Designing a minibinder against a Bacillus phage portal protein

The target is a Bacillus phage portal protein, possibly a single domain of it: MTVIKVNLEETVQEFEIGGKVYRLAYDDESLGRYLRRMRAFYRSSVDATNKKFDEMTEAEQDEMTAKALKEAEEIMDTFFGEGSFHPIYEACGKSMQNLYNVIEAVGEFLEDKASKVKAEKRASYVNRK

The starting binder has 63 residues: MSSIDNLVFLLLPAISIASRFANLLEEYEDDDEDGDGEYRLASARRRSRRIIRRLFRFLRRRR

The predicted pose of the binder on its target:
Amino acid sequence: MTVIKVNLEETVQEFEIGGKVYRLAYDDESLGRYLRRMRAFYRSSVDATNKKFDEMTEAEQDEMTAKALKEAEEIMDTFFGEGSFHPIYEACGKSMQNLYNVIEAVGEFLEDKASKVKAEKRASYVNRK
Amino acid sequence: MSSIDNLVFLLLPAISIASRFANLLEEYEDDDEDGDGEYRLASARRRSRRIIRRLFRFLRRRR
Repeated sequence: MTVIKVNLEETVQEFEIGGKVYRLAYDDESLGRYLRRMRAFYRSSVDATNKKFDEMTEAEQDEMTAKALKEAEEIMDTFFGEGSFHPIYEACGKSMQNLYNVIEAVGEFLEDKASKVKAEKRASYVNRK
Repeated sequence: MSSIDNLVFLLLPAISIASRFANLLEEYEDDDEDGDGEYRLASARRRSRRIIRRLFRFLRRRR
């Protein structure tokens, strides 16, 4: 009797940020949470670009800054687990730009995995003939 | 940099990053369907480029 070995990849990726290791799960349920969060972030970001920046009061500017920081916190905690934002933000030197670079790295990883899944799906479909 | 300039400067990468995930969502959702995914992806990409150009123009006008 022949045993067919099926190669199974783990669905967890480690990211090193500021000398500390964080784990990103990319099972189907986790991916769904990330994509829903980022869809909300996109909508919020687009809405922010519709503001008349020249007419914003200081209070409105502070509110927009606080909202951006809160959204980044929600993204970090969604990606890496509750409580992850603060140590990552500190490691980023409290720079929103550096924080966005972390989000970009996650996005690049997920995009790469999505491309591999599509290629494997197509190969499986062809082999079914 | 003024507070407004900082906000606009942060929006550029935010739109770019969110647009990358939006493109990922559309590719993931529409593998099997004809037409609609391509239109949504093209629309999101065009919208994001338009927004980014507008933000660069705003920053440039402030010198």

The site is a helical, largely hydrophobic surface running from the target's Phe53 and Gln61, past Tyr42 and Tyr100, to Leu35 and Leu110. The binder lays its first helix along this surface, while its second passes the target's Tyr42, Thr49 and Asp54. Every structure and outcome here is a computed prediction, not a laboratory measurement. Each variant is made from, and compared with, the baseline, the best design so far. Substitutions always refer to the binder.

1. Under the variant with arginine in place of Pro13, interaction with the target is predicted to be favoured. Proline only rests against the target's Tyr100. Arginine keeps that contact, hydrogen-bonds to Gln97 and Asn101, and forms a salt bridge with Glu104. Its long, charged side chain appears to suit this polar patch, and removing proline may also steady the helix. This becomes the baseline.

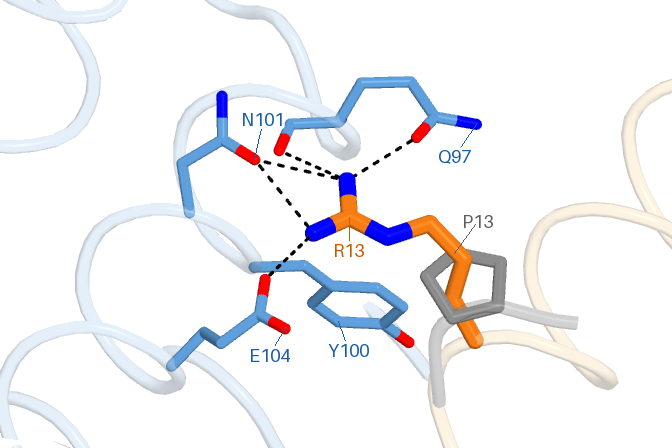
Arginine in place of Pro13 near Gln97, Tyr100, Asn101 and Glu104, with the old side chain gray, the new one orange and target residues blue. Here and below, any dashes link polar atoms that lie close in one sampled model; the text follows the consensus of the predictions, so the two can differ.

2. With glycine in place of Ser3 and proline in place of Leu11, predicted binding comes out weaker than for the baseline. Ser3's hydrogen bond to the target's Gln61 disappears, and of Leu11's partners, Ser45, Ala48, Thr49 and Phe53, proline retains only Thr49. Both new residues also tend to destabilize helices, so either could contribute. Neither is kept.

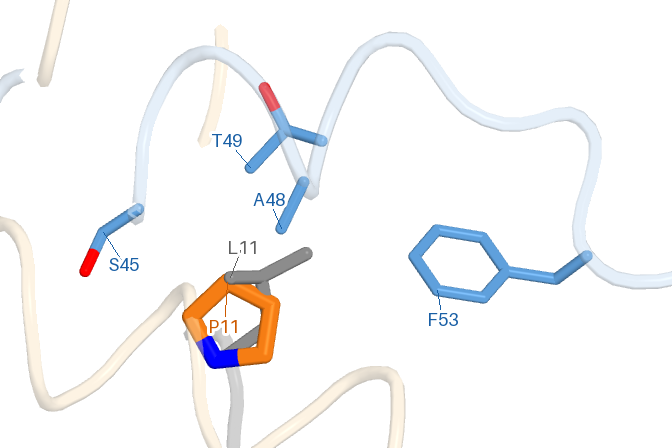
Proline in place of Leu11, with the target's Ser45, Ala48, Thr49 and Phe53.

3. Seemingly, with aspartate in place of Leu10 and lysine in place of Ile15, predicted affinity is far lower than the baseline's. Leu10 lies against the target's Met96, Gln97 and Tyr100, and Ile15 against Ser45, Val46 and Thr49. The variant cannot be placed reliably on the target, plausibly because burying charges on this face is costly. The baseline stands.

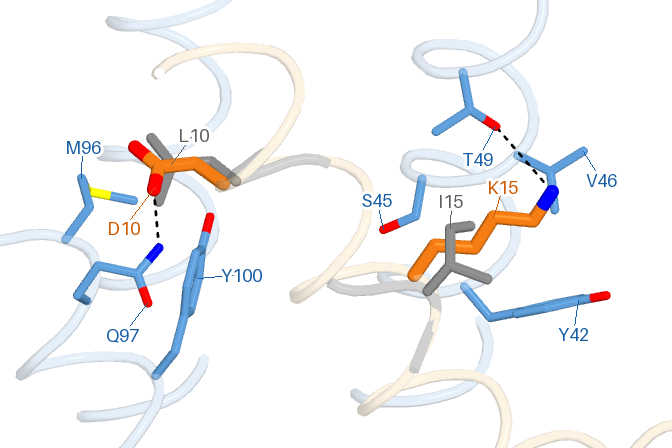
Aspartate in place of Leu10 and lysine in place of Ile15, with target residues including Val46, Thr49, Met96 and Tyr100.

4. What methionine in place of Leu25 and threonine in place of Arg54 do to predicted binding is leave it about as it is. Methionine preserves leucine's contacts with the target's Leu35 and Arg39. Threonine gives up arginine's hydrogen bonds to the target's Thr49, which suggests that they are dispensable here. Neither substitution is retained.

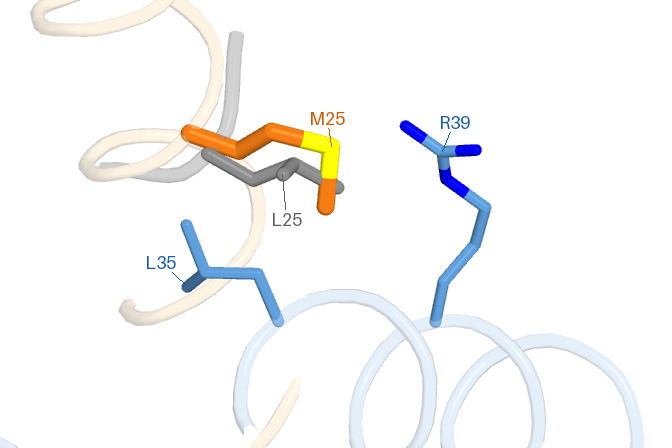
Methionine in place of Leu25, with the target's Leu35 and Arg39.

5. Under tyrosine in place of Arg13 and aspartate in place of Glu27, the modelled interaction is essentially unaffected. Tyrosine loses the bonds to the target's Gln97 but touches Tyr100 and hydrogen-bonds to Asn101 and Glu104. Aspartate maintains the salt bridge to the target's Lys118. Hydrogen bonding may therefore matter more than charge at position 13. The baseline is unchanged.

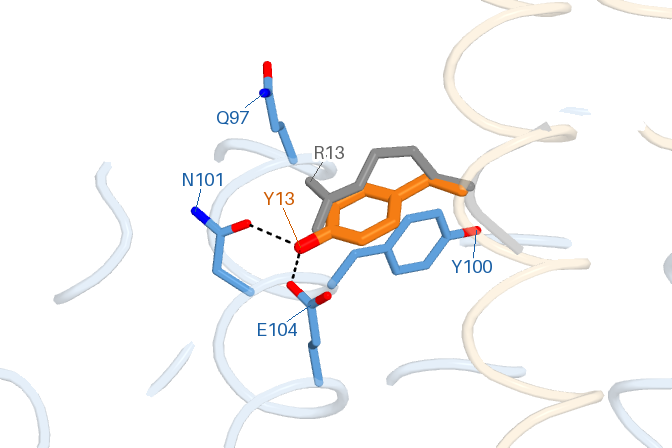
Tyrosine in place of Arg13, with the target's Gln97, Tyr100, Asn101 and Glu104.

6. With threonine in place of Leu24 and methionine in place of Tyr28, computed binding comes out stronger. Threonine keeps leucine's contact with the target's Leu110 and adds Glu111, while methionine settles against Ala114, which tyrosine only grazes. The binder's Leu25 gains the target's Leu31 and Tyr34, although its Arg20 loses salt bridges to Glu104 and Glu108. Slimmer side chains may let this end of the helix fit more closely. Both are carried forward.

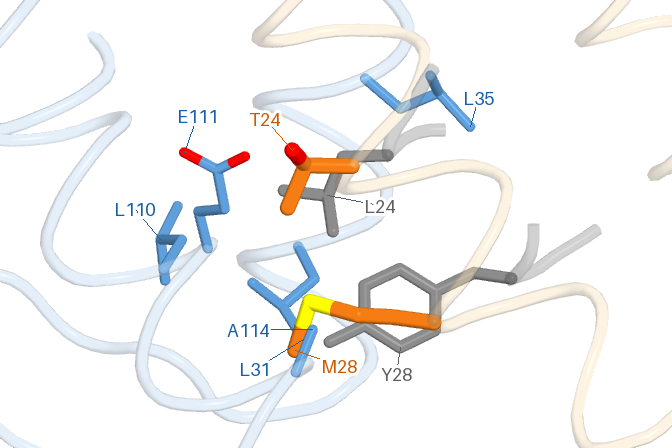
Threonine in place of Leu24 and methionine in place of Tyr28, with target residues including Leu110, Glu111 and Ala114.

7. Seemingly, glutamate in place of Arg47 gives a higher predicted affinity. Arginine, on the second helix, hardly reaches the target's Tyr42 and Val46. Glutamate lies against Tyr42, hydrogen-bonds to it as the binder's Ser48 ceases to, and forms a salt bridge with the target's Arg43. Offering an opposite charge to that arginine probably explains the gain, and the substitution is kept.

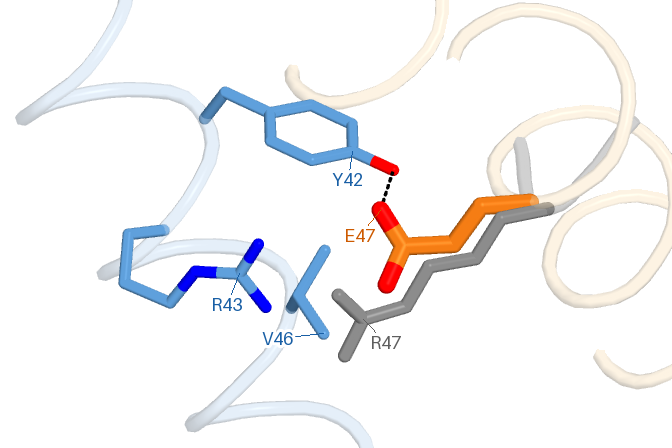
Glutamate in place of Arg47, with the target's Tyr42, Arg43 and Val46.

8. What isoleucine in place of Leu7 and leucine in place of Ala44 do to modelled binding is strengthen it. Isoleucine adds the target's Met64 to the existing Gln61 contact. Leucine reaches across to the target's Tyr42, which alanine scarcely meets, and the backbone of the binder's Ser48 gains a hydrogen bond to that tyrosine. Either improvement in nonpolar contact could be responsible. Both enter the baseline.

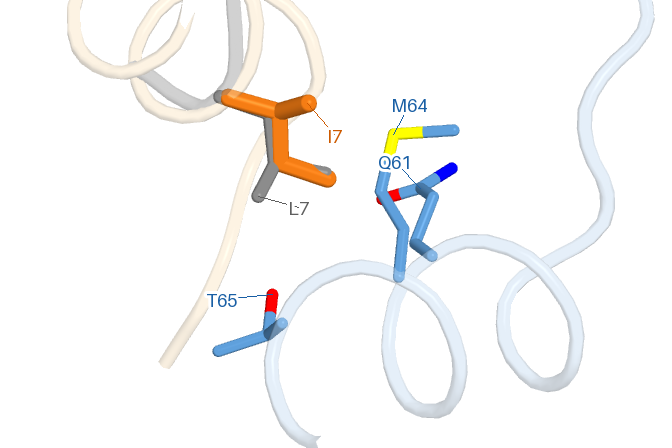
Isoleucine in place of Leu7, with the target's Gln61, Met64 and Thr65.

9. Under glycine in place of Ala18 and isoleucine in place of Thr24, the interaction is predicted to be disfavoured. Glycine loses most of alanine's contact with the target's Phe41 and Tyr42. Isoleucine adds Gly107 to threonine's partners, Leu110 and Glu111, but the binder's Ile15, Ile17 and Phe21 each lose some contact. The helix may sit less snugly, though the pair does not reveal which substitution is responsible. Both are dropped.

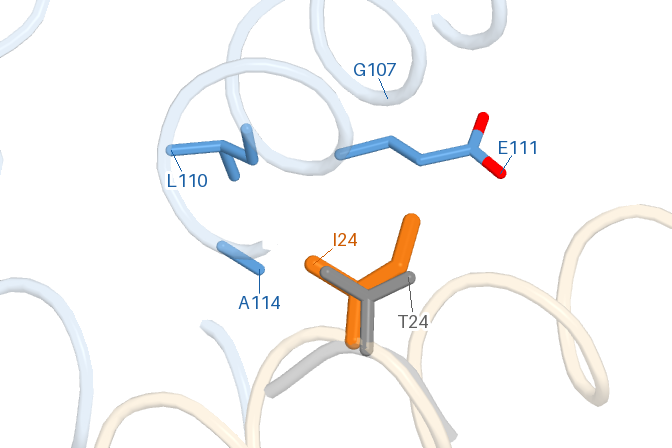
Isoleucine in place of Thr24, with the target's Gly107, Leu110, Glu111 and Ala114.

10. With leucine in place of Glu29, predicted binding comes out about equal to the baseline's. Glutamate, in the loop, only brushes the target's Leu35, whereas leucine contacts Asp28, Leu31 and Leu35. The contacts do not explain why this added coverage brings no benefit. Glu29 stays.

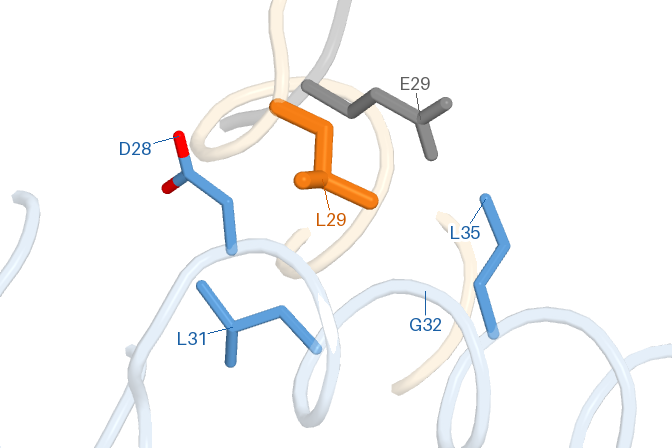
Leucine in place of Glu29, with the target's Asp28, Leu31, Gly32 and Leu35.

11. Seemingly, with asparagine in place of Ile7 and tryptophan in place of Val8, computed affinity is much lower. Asparagine keeps the target's Met64 but loses Gln61. Tryptophan extends beyond valine's partner, Phe53, to Met56 and Met64, while the binder's Ile4 and Leu11 both lose Phe53. The large ring may crowd out its neighbours, and polar asparagine may suit this nonpolar corner poorly. The baseline stands.

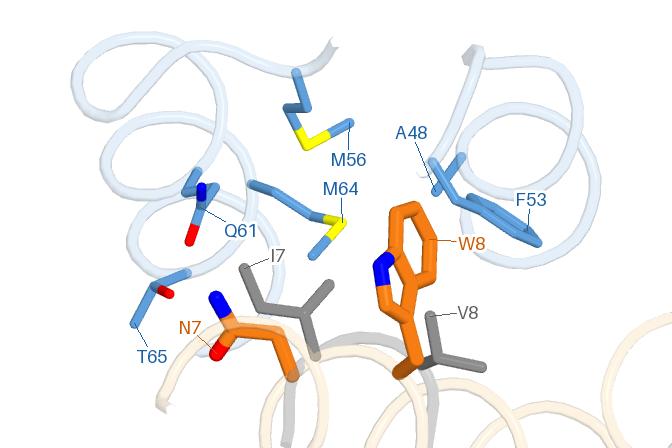
Asparagine in place of Ile7 and tryptophan in place of Val8, with target residues including Phe53, Met56, Gln61 and Met64.

12. What phenylalanine in place of Arg13 and asparagine in place of Arg54 do to predicted binding is weaken it greatly. No trustworthy bound arrangement emerges. Phenylalanine's ring cannot reproduce the hydrogen bonds that arginine or tyrosine makes to the target's Asn101 and Glu104. Since Arg54's bonds to the target's Thr49 appear expendable in variant 4, position 13 is the likelier cause, though it is not isolated. Neither is kept.

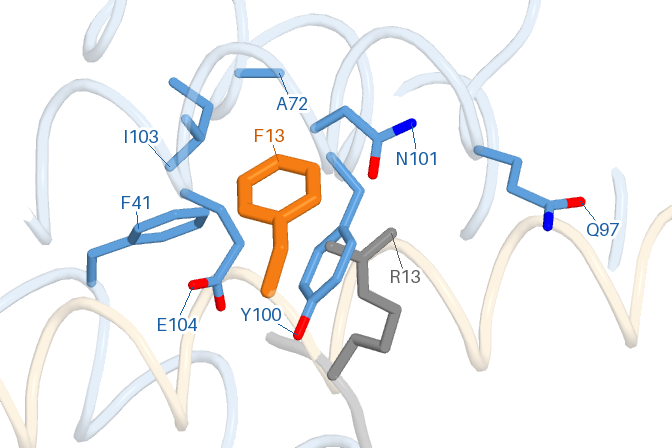
Phenylalanine in place of Arg13, with target residues including Gln97, Tyr100, Asn101 and Glu104.

13. Under alanine in place of Phe21 and arginine in place of Leu55, the modelled interaction is disfavoured. Phenylalanine fills a pocket formed by the target's Met38, Phe79, Ile103, Val106, Gly107 and Leu110, where alanine reaches only Met38. Arginine loses leucine's contact with the target's Phe53 and hydrogen-bonds to the Thr49 backbone, while the binder's Arg54 lets go of that threonine. Lost hydrophobic contact at either position could account for the decline. Both are discarded.

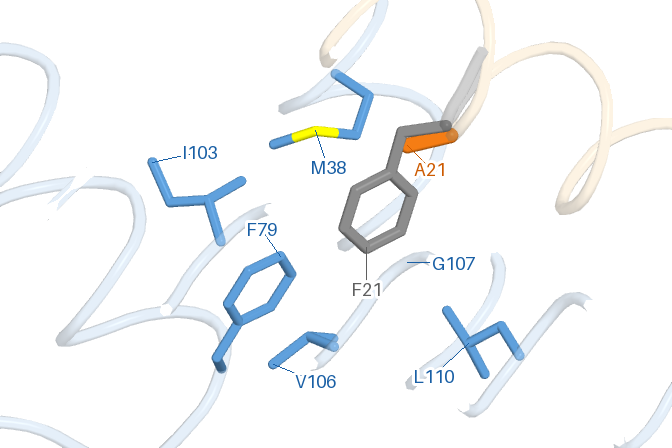
Alanine in place of Phe21, with the target's Met38, Phe79, Ile103, Val106, Gly107 and Leu110.

14. With phenylalanine in place of Leu25 and alanine in place of Leu44, expected binding comes out weaker. Phenylalanine meets the same target residues as leucine, Leu31, Tyr34 and Leu35, while alanine largely uncovers Tyr42. This fits a useful role for the binder's Leu44, although the added bulk at position 25 may also cost something. Both leucines remain.

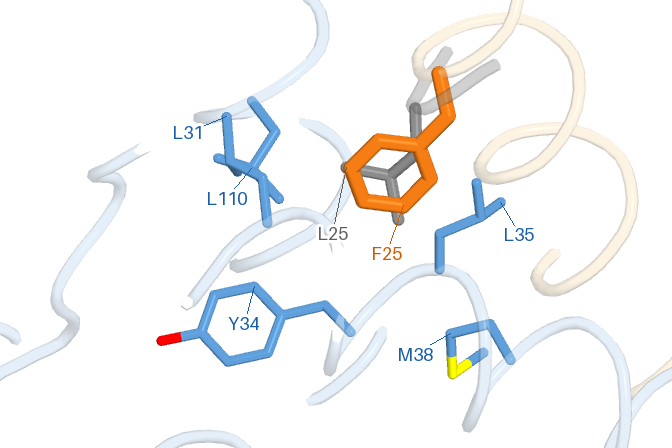
Phenylalanine in place of Leu25, with target residues including Leu31, Tyr34 and Leu35.

15. Seemingly, with leucine in place of Phe21 and isoleucine in place of Ala22, predicted affinity is higher. Leucine retains only the target's Met38 and Gly107 from phenylalanine's pocket. Isoleucine, however, spreads across Leu35, Met38, Arg39 and Tyr42, where alanine makes only glancing contact. The new hydrophobic surface may outweigh the loss, or the two side chains may fit better as a pair. Both join the baseline.

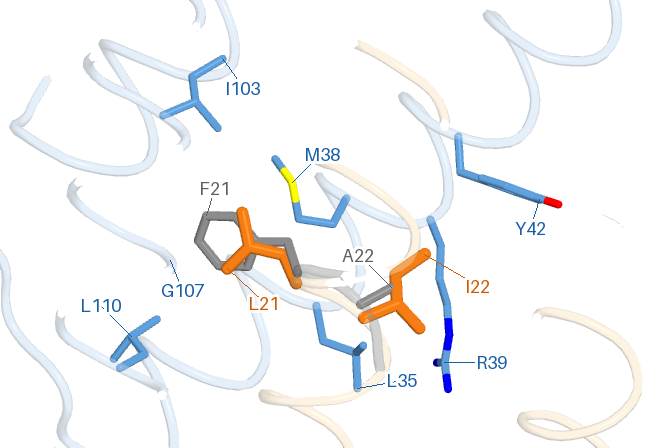
Leucine in place of Phe21 and isoleucine in place of Ala22, with target residues including Leu35, Met38, Arg39, Tyr42 and Gly107.

16. What arginine in place of Ile51 and phenylalanine in place of Arg62 do to computed binding is weaken it sharply. Arginine keeps the target's Val46 and gains a salt bridge to Asp47, but loses Thr49. Phenylalanine forfeits the salt bridge to the target's Asp54 and finds no lasting partner. The binder's Glu47 and Ser48 also lose their bonds to the target's Tyr42, suggesting that the second helix shifts. The baseline holds.

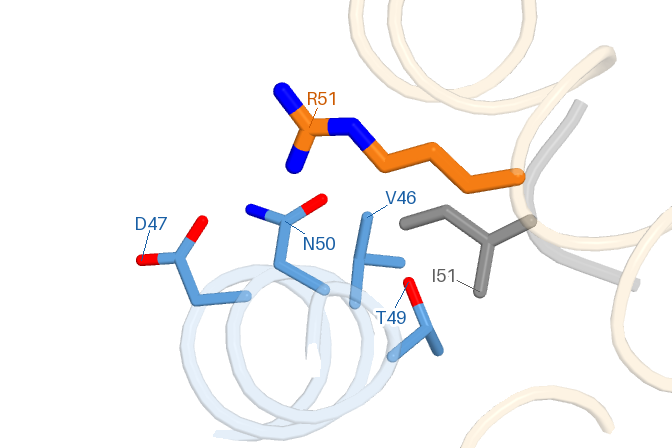
Arginine in place of Ile51, with the old binder laid onto the new pose and the target's Val46, Asp47, Thr49 and Asn50 drawn.

17. Under glycine in place of Ala18, the interaction is predicted to be largely unaffected. Alanine's contacts with the target's Phe41 and Tyr42 give way to faint ones with Met38 and Tyr42, apparently at little cost. This points toward Ile24 as the liability in variant 9, although the baseline differs between the two. Ala18 stays.

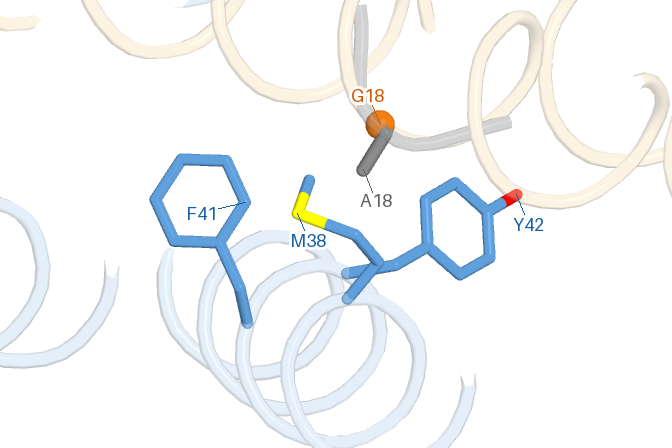
Glycine in place of Ala18, with the target's Met38, Phe41 and Tyr42.

The best design overall is variant 15, which has a confidently modelled interface and is predicted to bind far better than the starting binder. It carries the substituted residues Ile7, Arg13, Leu21, Ile22, Thr24, Met28, Leu44 and Glu47.

Its sequence is: MSSIDNIVFLLLRAISIASRLINTLEEMEDDDEDGDGEYRLASLRRESRRIIRRLFRFLRRRR

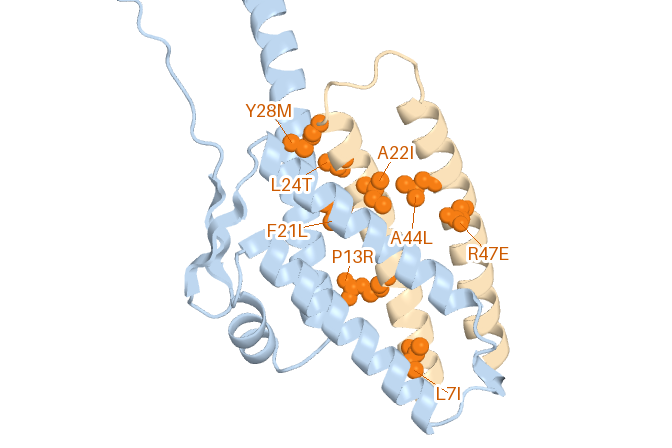
The final complex, with the target pale blue, the binder pale orange and side chains that differ from the start as orange spheres.

For this target, the predictions favour a continuous hydrophobic face on the binder's first helix. Medium-sized aliphatic side chains at positions 4, 7, 8 and 11 cover the target's Phe53 and its surroundings, those at 10, 15 and 17 meet Tyr100 or Val46, and those at 21, 22 and 25 cover Met38 and Leu35. Position 13 favours a long hydrogen-bonding side chain directed at the target's Asn101 and Glu104, while threonine at 24 with methionine at 28 suits the area around Leu110. On the second helix, the favoured arrangement has leucine at 44 against the target's Tyr42, glutamate at 47 beside Arg43, nonpolar residues at 51 and 55, and arginine at 62 opposite Asp54.

The predictions argue against charges or proline within the hydrophobic face, a polar residue at 7 alongside a bulky ring at 8, a purely nonpolar ring at 13, and shrinking position 21 to alanine. Each warning comes from paired substitutions, so it is less certain for any one position.